A phenylalanine in a proline-flanked loop is the landmark of this site on a nucleotidyltransferase family protein from a Myxococcales bacterium. Beside the loop lie a strand and the end of a helix.

The target: MSTDDTLLETLLAALRVCKLDAVVIRNTAAILHGVPVTTLDADLLVRDSKVTDRKLLDVATRLGAVVTSPFEPLSSVRRLQGFELPIDVMLPPSGRFRFEALMSRAESIPVGREMARVASLADVIEMKRAADRPKDRAVLPILEAALQVQRARRATP

The starting design, an 80-residue minibinder: MAKVFKEYEKRGKEIPDDAPPYILEIREEYKQKFLKVRKLFKNAKSEKDYKKNERSLKKLKKDFLSFIRQYRALRKREEQ

The two are predicted to dock like this:
Amino acid sequence: MSTDDTLLETLLAALRVCKLDAVVIRNTAAILHGVPVTTLDADLLVRDSKVTDRKLLDVATRLGAVVTSPFEPLSSVRRLQGFELPIDVMLPPSGRFRFEALMSRAESIPVGREMARVASLADVIEMKRAADRPKDRAVLPILEAALQVQRARRATP
Amino acid sequence: MAKVFKEYEKRGKEIPDDAPPYILEIREEYKQKFLKVRKLFKNAKSEKDYKKNERSLKKLKKDFLSFIRQYRALRKREEQ
């Protein structure tokens, strides 16, 4: 288990203890599906609810980190800083990439002794298409190829 | 004009200049956000602008206070 996998396991444990349901998204999700991409932080999607910010504070406290809003004050993004693995959190209140939508298609993947709820590769791809940044476009072919391989494996009896 | 930035000045002092670099970076980010909101009030042209700016300032003050409280909690924990 790599150092990054150990840190992700620690994060997942904190999420479980604090009862904050999260979907692992973006490149973090792609890596857990076995796609050869890189990331420097963990990317999470959580429900936009009245208790979510309190639970995020509890998670940050357990990790020795602080929660900030890195963009405009009204943004749907939070960041946990101070833990060895930087953590970005999205909580859009609506739209096709809100928590309930991605959770409904999420897959369970073990990370050490923890279980991650991981966005489907199809949803990771759709999020990158919607973002449409040069870096997102650059990795789409690798992701699309990985999705094709995944589907072929699952269709084979 | 200075009224918007006053909250940053009041609370920012609670973080000493020898705090960890990542804490000082966050404090600086909040400073820039307060300056940006002050500029938004200065440039407001409508009641809609003003009301949006008021909501942004209220949230920014709340977030900054939360950051200060989190720093105090981390510092207290390190004392043990």

Nothing here is measured in a laboratory: structures and effects alike are computed. The binder's second and third helices face the site, which includes that landmark, the target's Phe71. Each mutant carries swaps in the binder and is compared with the incumbent, the best design so far, initially the starting design.

## Positions 36, 60 and 70

Lysine 36 to arginine, leucine 60 to isoleucine and glutamine 70 to leucine have a strongly negative predicted effect, leaving no reliable pose. In the incumbent, Gln70 lies against the target's Leu57, Val66 and Val67 and hydrogen-bonds to the Val67 backbone. Leucine cannot make that bond, a plausible cause, though the other swaps may contribute.

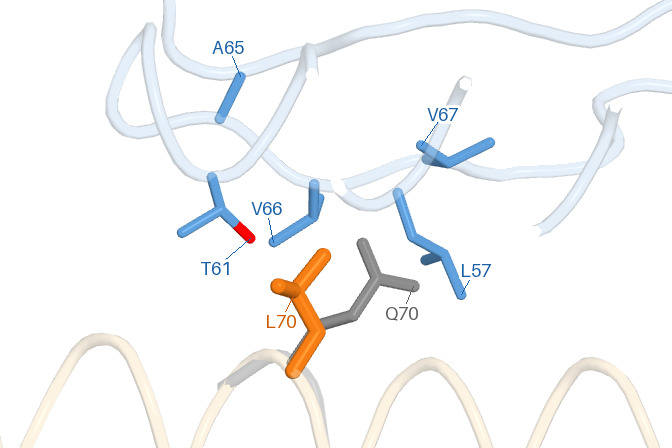
Glutamine 70 to leucine, overlaid on the earlier pose near the target's Leu57, Val66 and Val67, with the old side chain gray, the new one orange and the target blue. Each close-up shows one of several predicted models, with close polar atoms joined by dashes; the description keeps to bonds found in a majority of the models.

## Positions 22 and 36

With tyrosine 22 to phenylalanine and lysine 36 to arginine, the predicted effect is positive, and both enter the incumbent. Phe22 keeps tyrosine's contacts with the target's Gln81 and Gly82 and adds Val66, suggesting that a ring without a hydroxyl suits this nonpolar neighbor. Arg36 only grazes the target's Phe71, as lysine grazed Glu72. Neither swap is tested alone.

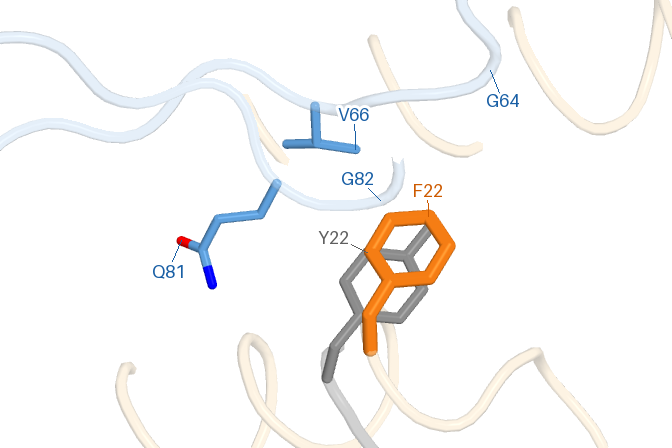
Tyrosine 22 to phenylalanine beside the target's Val66, Gln81 and Gly82.

## Positions 36, 59 and 74

Arginine 36 to serine, lysine 59 to methionine and leucine 74 to tyrosine give a negative predicted effect. Lys59 donates a hydrogen bond to the backbone of the target's Pro70; methionine cannot, and rests on the target's Leu74 instead. The binder's Tyr74 merely brushes the target's Gly64, where leucine sat against both it and Thr61. Either loss could matter.

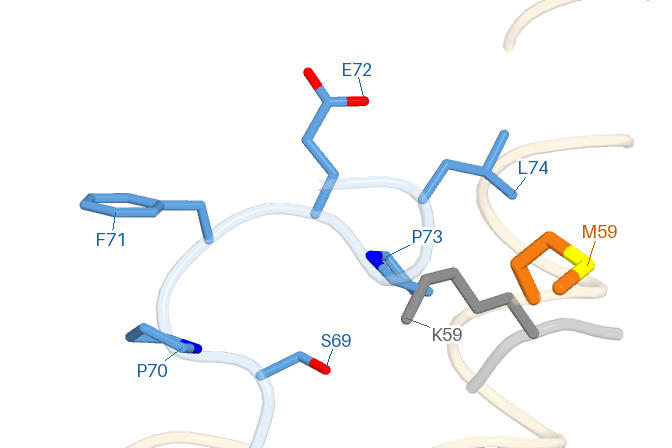
Lysine 59 to methionine along the target's Ser69 to Leu74.

## Positions 22 and 67

The predicted effect of phenylalanine 22 to tyrosine and phenylalanine 67 to leucine is negative. Restoring the hydroxyl goes with losing position 22's contact with the target's Val66, consistent with a preference for phenylalanine. Leu67 still touches that valine, but its smaller side chain may share the blame.

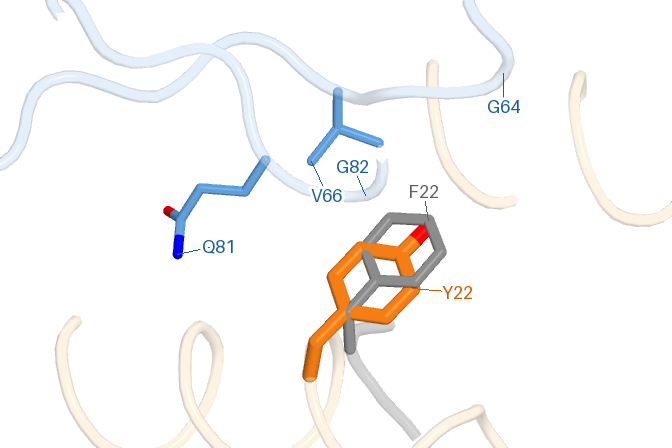
Phenylalanine 22 to tyrosine near the target's Val66, Gln81 and Gly82.

## Positions 22, 23 and 67

For phenylalanine 22 to leucine, isoleucine 23 to tyrosine and phenylalanine 67 to aspartate, the predicted effect is sharply negative. No dependable pose emerges. All three original residues meet the target's Val66, Ile23 only faintly. Removing both rings and placing a charge beside a valine probably spoils a hydrophobic cluster.

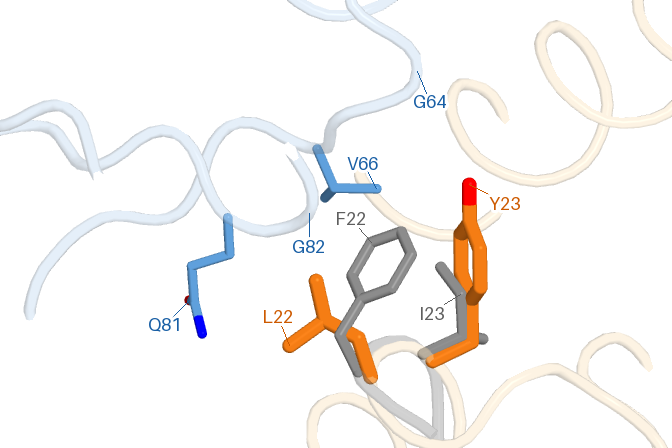
Phenylalanine 22 to leucine and isoleucine 23 to tyrosine, overlaid on the earlier pose near the target's Val66, Gln81 and Gly82.

## Position 35

Leucine 35 to glycine is about neutral in its predicted effect, and the incumbent stays. Neither residue makes lasting contact with the target, which likely explains the indifference.

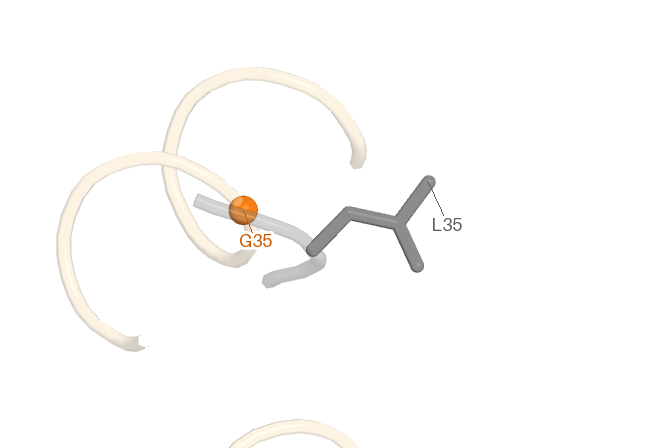
Leucine 35 to glycine, with no target residue near enough to draw.

## Positions 22, 74 and 77

A large negative effect is predicted for phenylalanine 22 to glycine, leucine 74 to methionine and arginine 77 to tryptophan. The pose becomes uncertain. Glycine removes the ring lying on the target's Val66, while tryptophan is unlikely to reproduce Arg77's hydrogen bonds to the backbone of the target's Thr61 and Arg62.

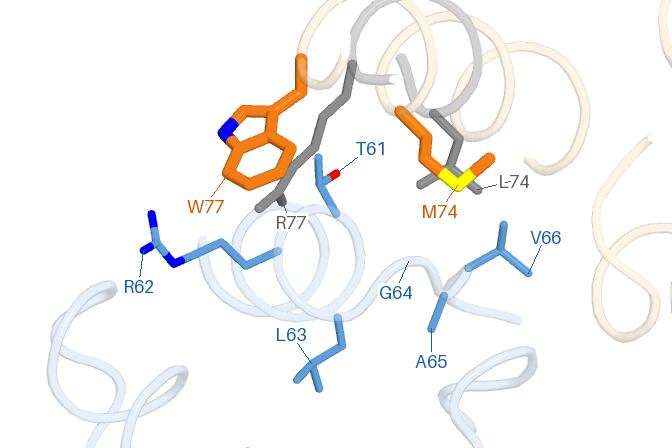
Leucine 74 to methionine and arginine 77 to tryptophan near the target's Thr61, Arg62 and Gly64.

## Positions 22 and 74

Phenylalanine 22 to glycine with leucine 74 to phenylalanine has a strongly negative predicted effect, again without a trustworthy pose. Here Arg77 is intact, so suspicion falls on the missing ring, which covered the target's Val66, Gln81 and Gly82. A bulkier residue at 74 may also fit poorly against the target's Thr61 and Gly64.

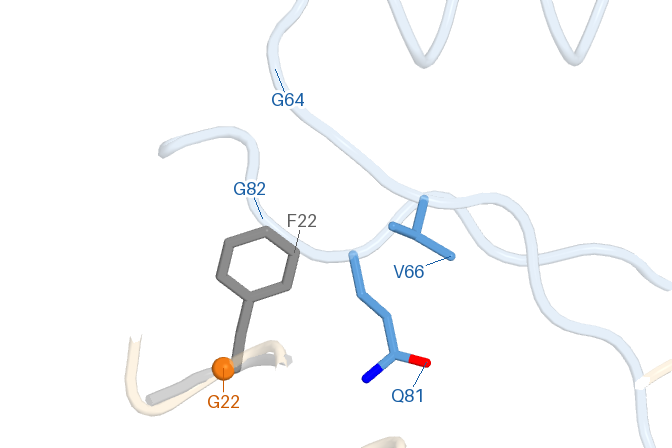
Phenylalanine 22 to glycine, overlaid on the earlier pose near the target's Val66, Gln81 and Gly82.

## Position 33

Lysine 33 to aspartate has a positive predicted effect and joins the incumbent. The gain belongs to this swap alone, yet the contacts do not explain it: both residues lie against the target's Phe71. Aspartate may ease repulsion in a binder rich in lysine and arginine, but that is conjecture.

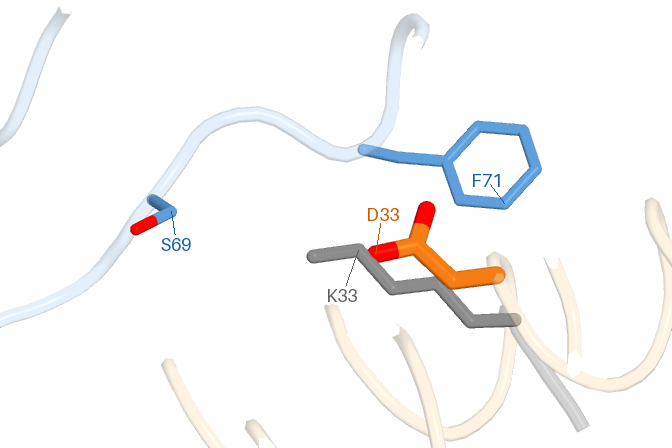
Lysine 33 to aspartate beside the target's Ser69 and Phe71.

## Positions 60, 63 and 77

When leucine 60 to isoleucine, aspartate 63 to tyrosine and arginine 77 to proline come together, the predicted effect is negative. Ile60 stays on the target's Phe71, and Tyr63 meets its Ser69 more fully. Pro77 removes a like-charge pairing with the target's Arg62 but makes no steady contact, and the binder's Leu74 leaves the target's Thr61. Proline may distort this end of the helix.

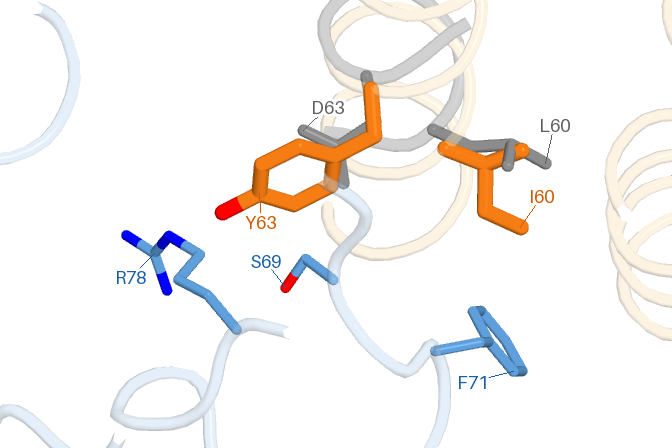
Aspartate 63 to tyrosine and leucine 60 to isoleucine near the target's Ser69, Phe71 and Arg78.

## Positions 26, 67 and 70

Isoleucine 26 to leucine, phenylalanine 67 to alanine and glutamine 70 to glutamate bring a steeply negative predicted effect. The binder finds no convincing placement. Alanine strips away a ring that lay on the target's Val66. Glutamate keeps glutamine's shape but cannot donate a hydrogen bond, and its charge probably sits badly beside the target's Leu57 and Val67.

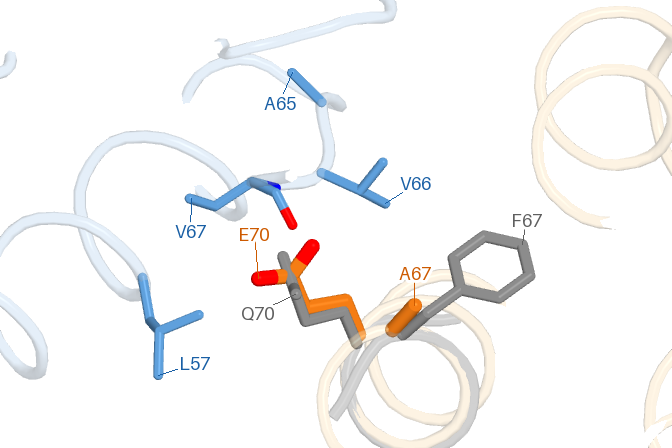
Glutamine 70 to glutamate and phenylalanine 67 to alanine, overlaid on the earlier pose near the target's Leu57, Val66 and Val67.

## Positions 26, 70 and 77

The predicted effect of isoleucine 26 to histidine, glutamine 70 to methionine and arginine 77 to histidine is strongly negative, with the pose unresolved. Methionine has glutamine's reach but no amide for the backbone of the target's Val67. Histidine also puts a polar ring where Ile26 met the target's Thr68 and Gln81, so the cause remains open.

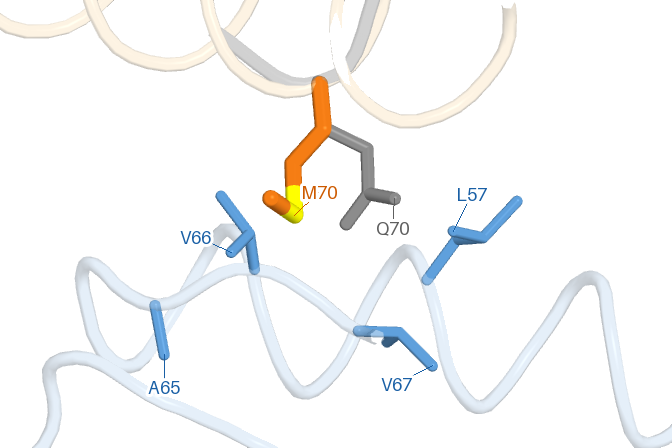
Glutamine 70 to methionine, overlaid on the earlier pose near the target's Leu57, Val66 and Val67.

## Positions 25, 26 and 60

Glutamate 25 to lysine, isoleucine 26 to valine and leucine 60 to glutamine yield a positive predicted effect, and this mutant becomes the incumbent. Gln60 lies against the target's Phe71 as leucine did and adds a hydrogen bond to its backbone; the binder's Leu40 now reaches that residue too. Val26 keeps the target's Thr68 but gives up Gln81, and position 25 stays out of contact. The new bond is an attractive explanation, though no swap is isolated.

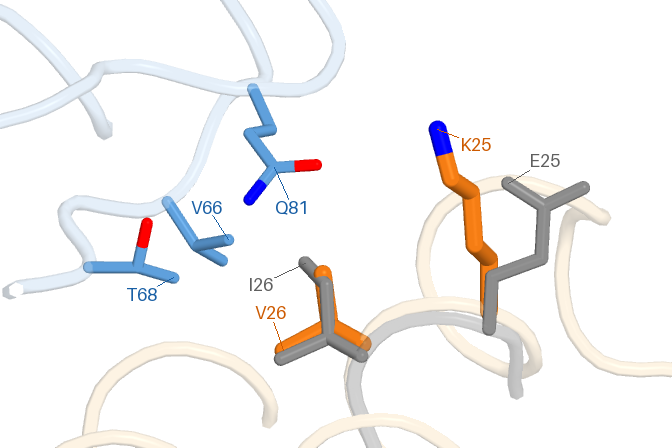
Isoleucine 26 to valine and glutamate 25 to lysine, with the target's Val66, Thr68 and Gln81.

## Position 59

For lysine 59 to serine, the predicted effect is negative. Lysine runs along the target's Phe71, Glu72 and Pro73 and hydrogen-bonds to the Pro70 backbone. Serine, apparently too short, keeps none of this, and the binder's Gln60 loses its backbone bond as well.

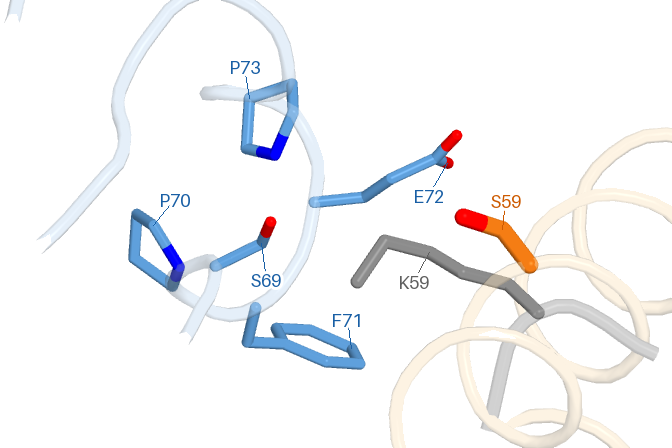
Lysine 59 to serine beside the target's Ser69 to Pro73.

## Positions 25, 36 and 74

Lysine 25 to glutamate, arginine 36 to proline and leucine 74 to glycine have a markedly negative predicted effect. Position 36 lets go of the target's Phe71, and position 74 of its Thr61 and Gly64. The binder's Lys59 and Gln60 both lose their bonds to the loop. Proline and glycine tend to weaken helices, which may explain why the damage spreads.

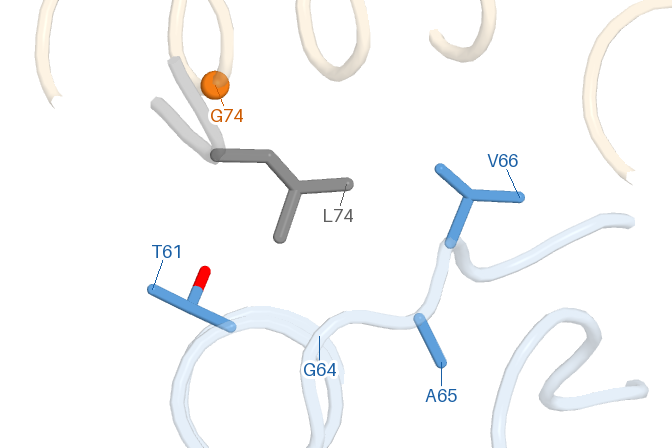
Leucine 74 to glycine near the target's Thr61, Gly64 and Val66.

## Position 59 again

On its own, lysine 59 to methionine gives a large negative predicted effect. Methionine trades the bond to the target's Pro70 and the neighboring loop contacts for the target's Leu74. The binder's Val26, Asp33 and Leu40 also lose contacts. Taken with serine, this suggests that the position needs both length and a polar tip.

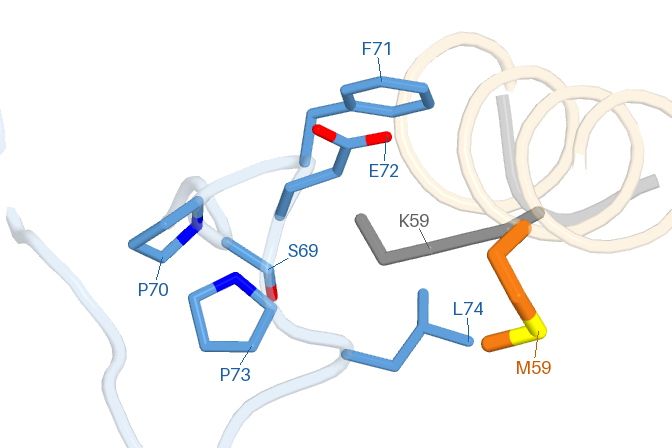
Lysine 59 to methionine along the target's Ser69 to Leu74.

## Positions 56, 60 and 70

Serine 56 to proline, glutamine 60 to histidine and glutamine 70 to methionine are strongly negative in predicted effect, and no firm pose results. Both glutamines that bond to the target's backbone, at Phe71 and Val67, are replaced, while proline enters their helix. Any of these could be responsible.

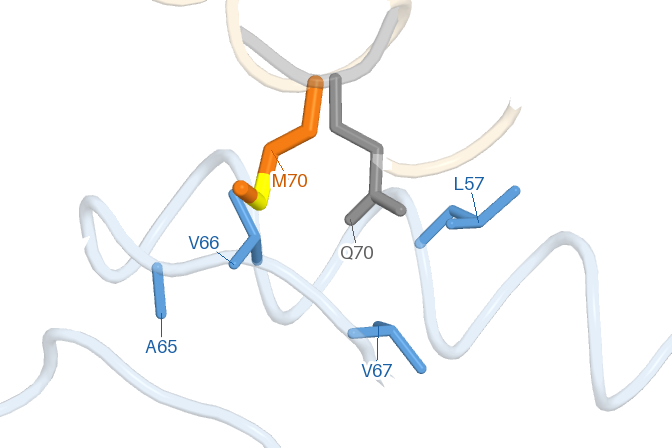
Glutamine 70 to methionine, overlaid on the earlier pose near the target's Leu57, Val66 and Val67.

## Positions 22, 36 and 67

With phenylalanine 22 to tryptophan, arginine 36 to glycine and phenylalanine 67 to histidine, the predicted effect is heavily negative and the pose is in doubt. The rings on the target's Val66 become larger in one case and more polar in the other, and glycine removes a side chain from its Phe71. Aromatic character alone may not suffice.

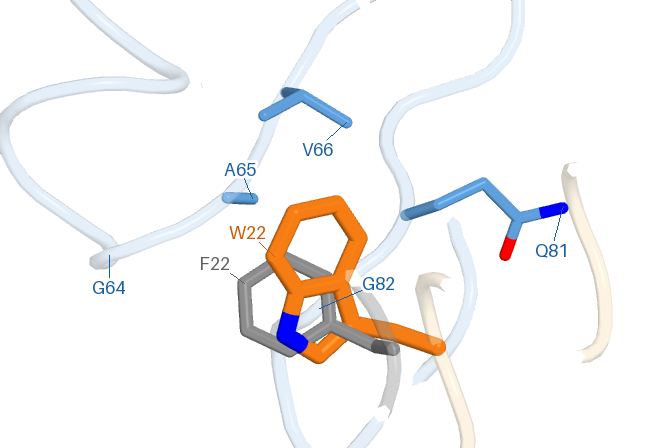
Phenylalanine 22 to tryptophan near the target's Val66, Gln81 and Gly82.

## What the target wants

The best design carries Phe22, Lys25, Val26, Asp33, Arg36 and Gln60. It ranks far above the start, with a confidently predicted interface.

Its sequence: MAKVFKEYEKRGKEIPDDAPPFILKVREEYKQDFLRVRKLFKNAKSEKDYKKNERSLKKQKKDFLSFIRQYRALRKREEQ

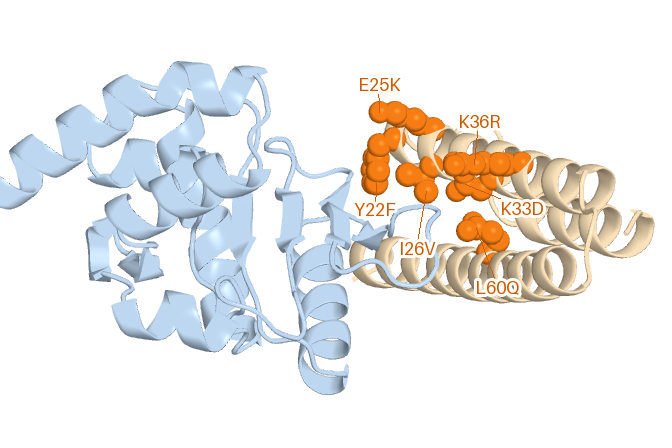
The final complex, with the target pale blue, the binder pale orange and side chains that differ from the start as orange spheres.

The predictions favor a binder that surrounds the target's Phe71, here with Asp33, Arg36, Val37 and Leu40, and reaches the loop's backbone with long polar side chains, Lys59 and Gln60. Single swaps support lysine at 59 and aspartate over lysine at 33; the other preferences are inferred from combined swaps.

Along the strand, the predictions favor phenylalanines at 22 and 67 on the target's Val66, a compact nonpolar residue at 26 on its Thr68, and glutamine at 70 bonded to its Val67 backbone. Every mutant lacking that glutamine loses a reliable pose. Leucine at 74 appears to suit the target's Thr61 and Gly64, with Arg77 alongside.

The changes to avoid, on these predictions, are nonpolar replacements for Lys59 or Gln70, loss of the phenylalanine rings, and proline or glycine at helix positions that touch the target.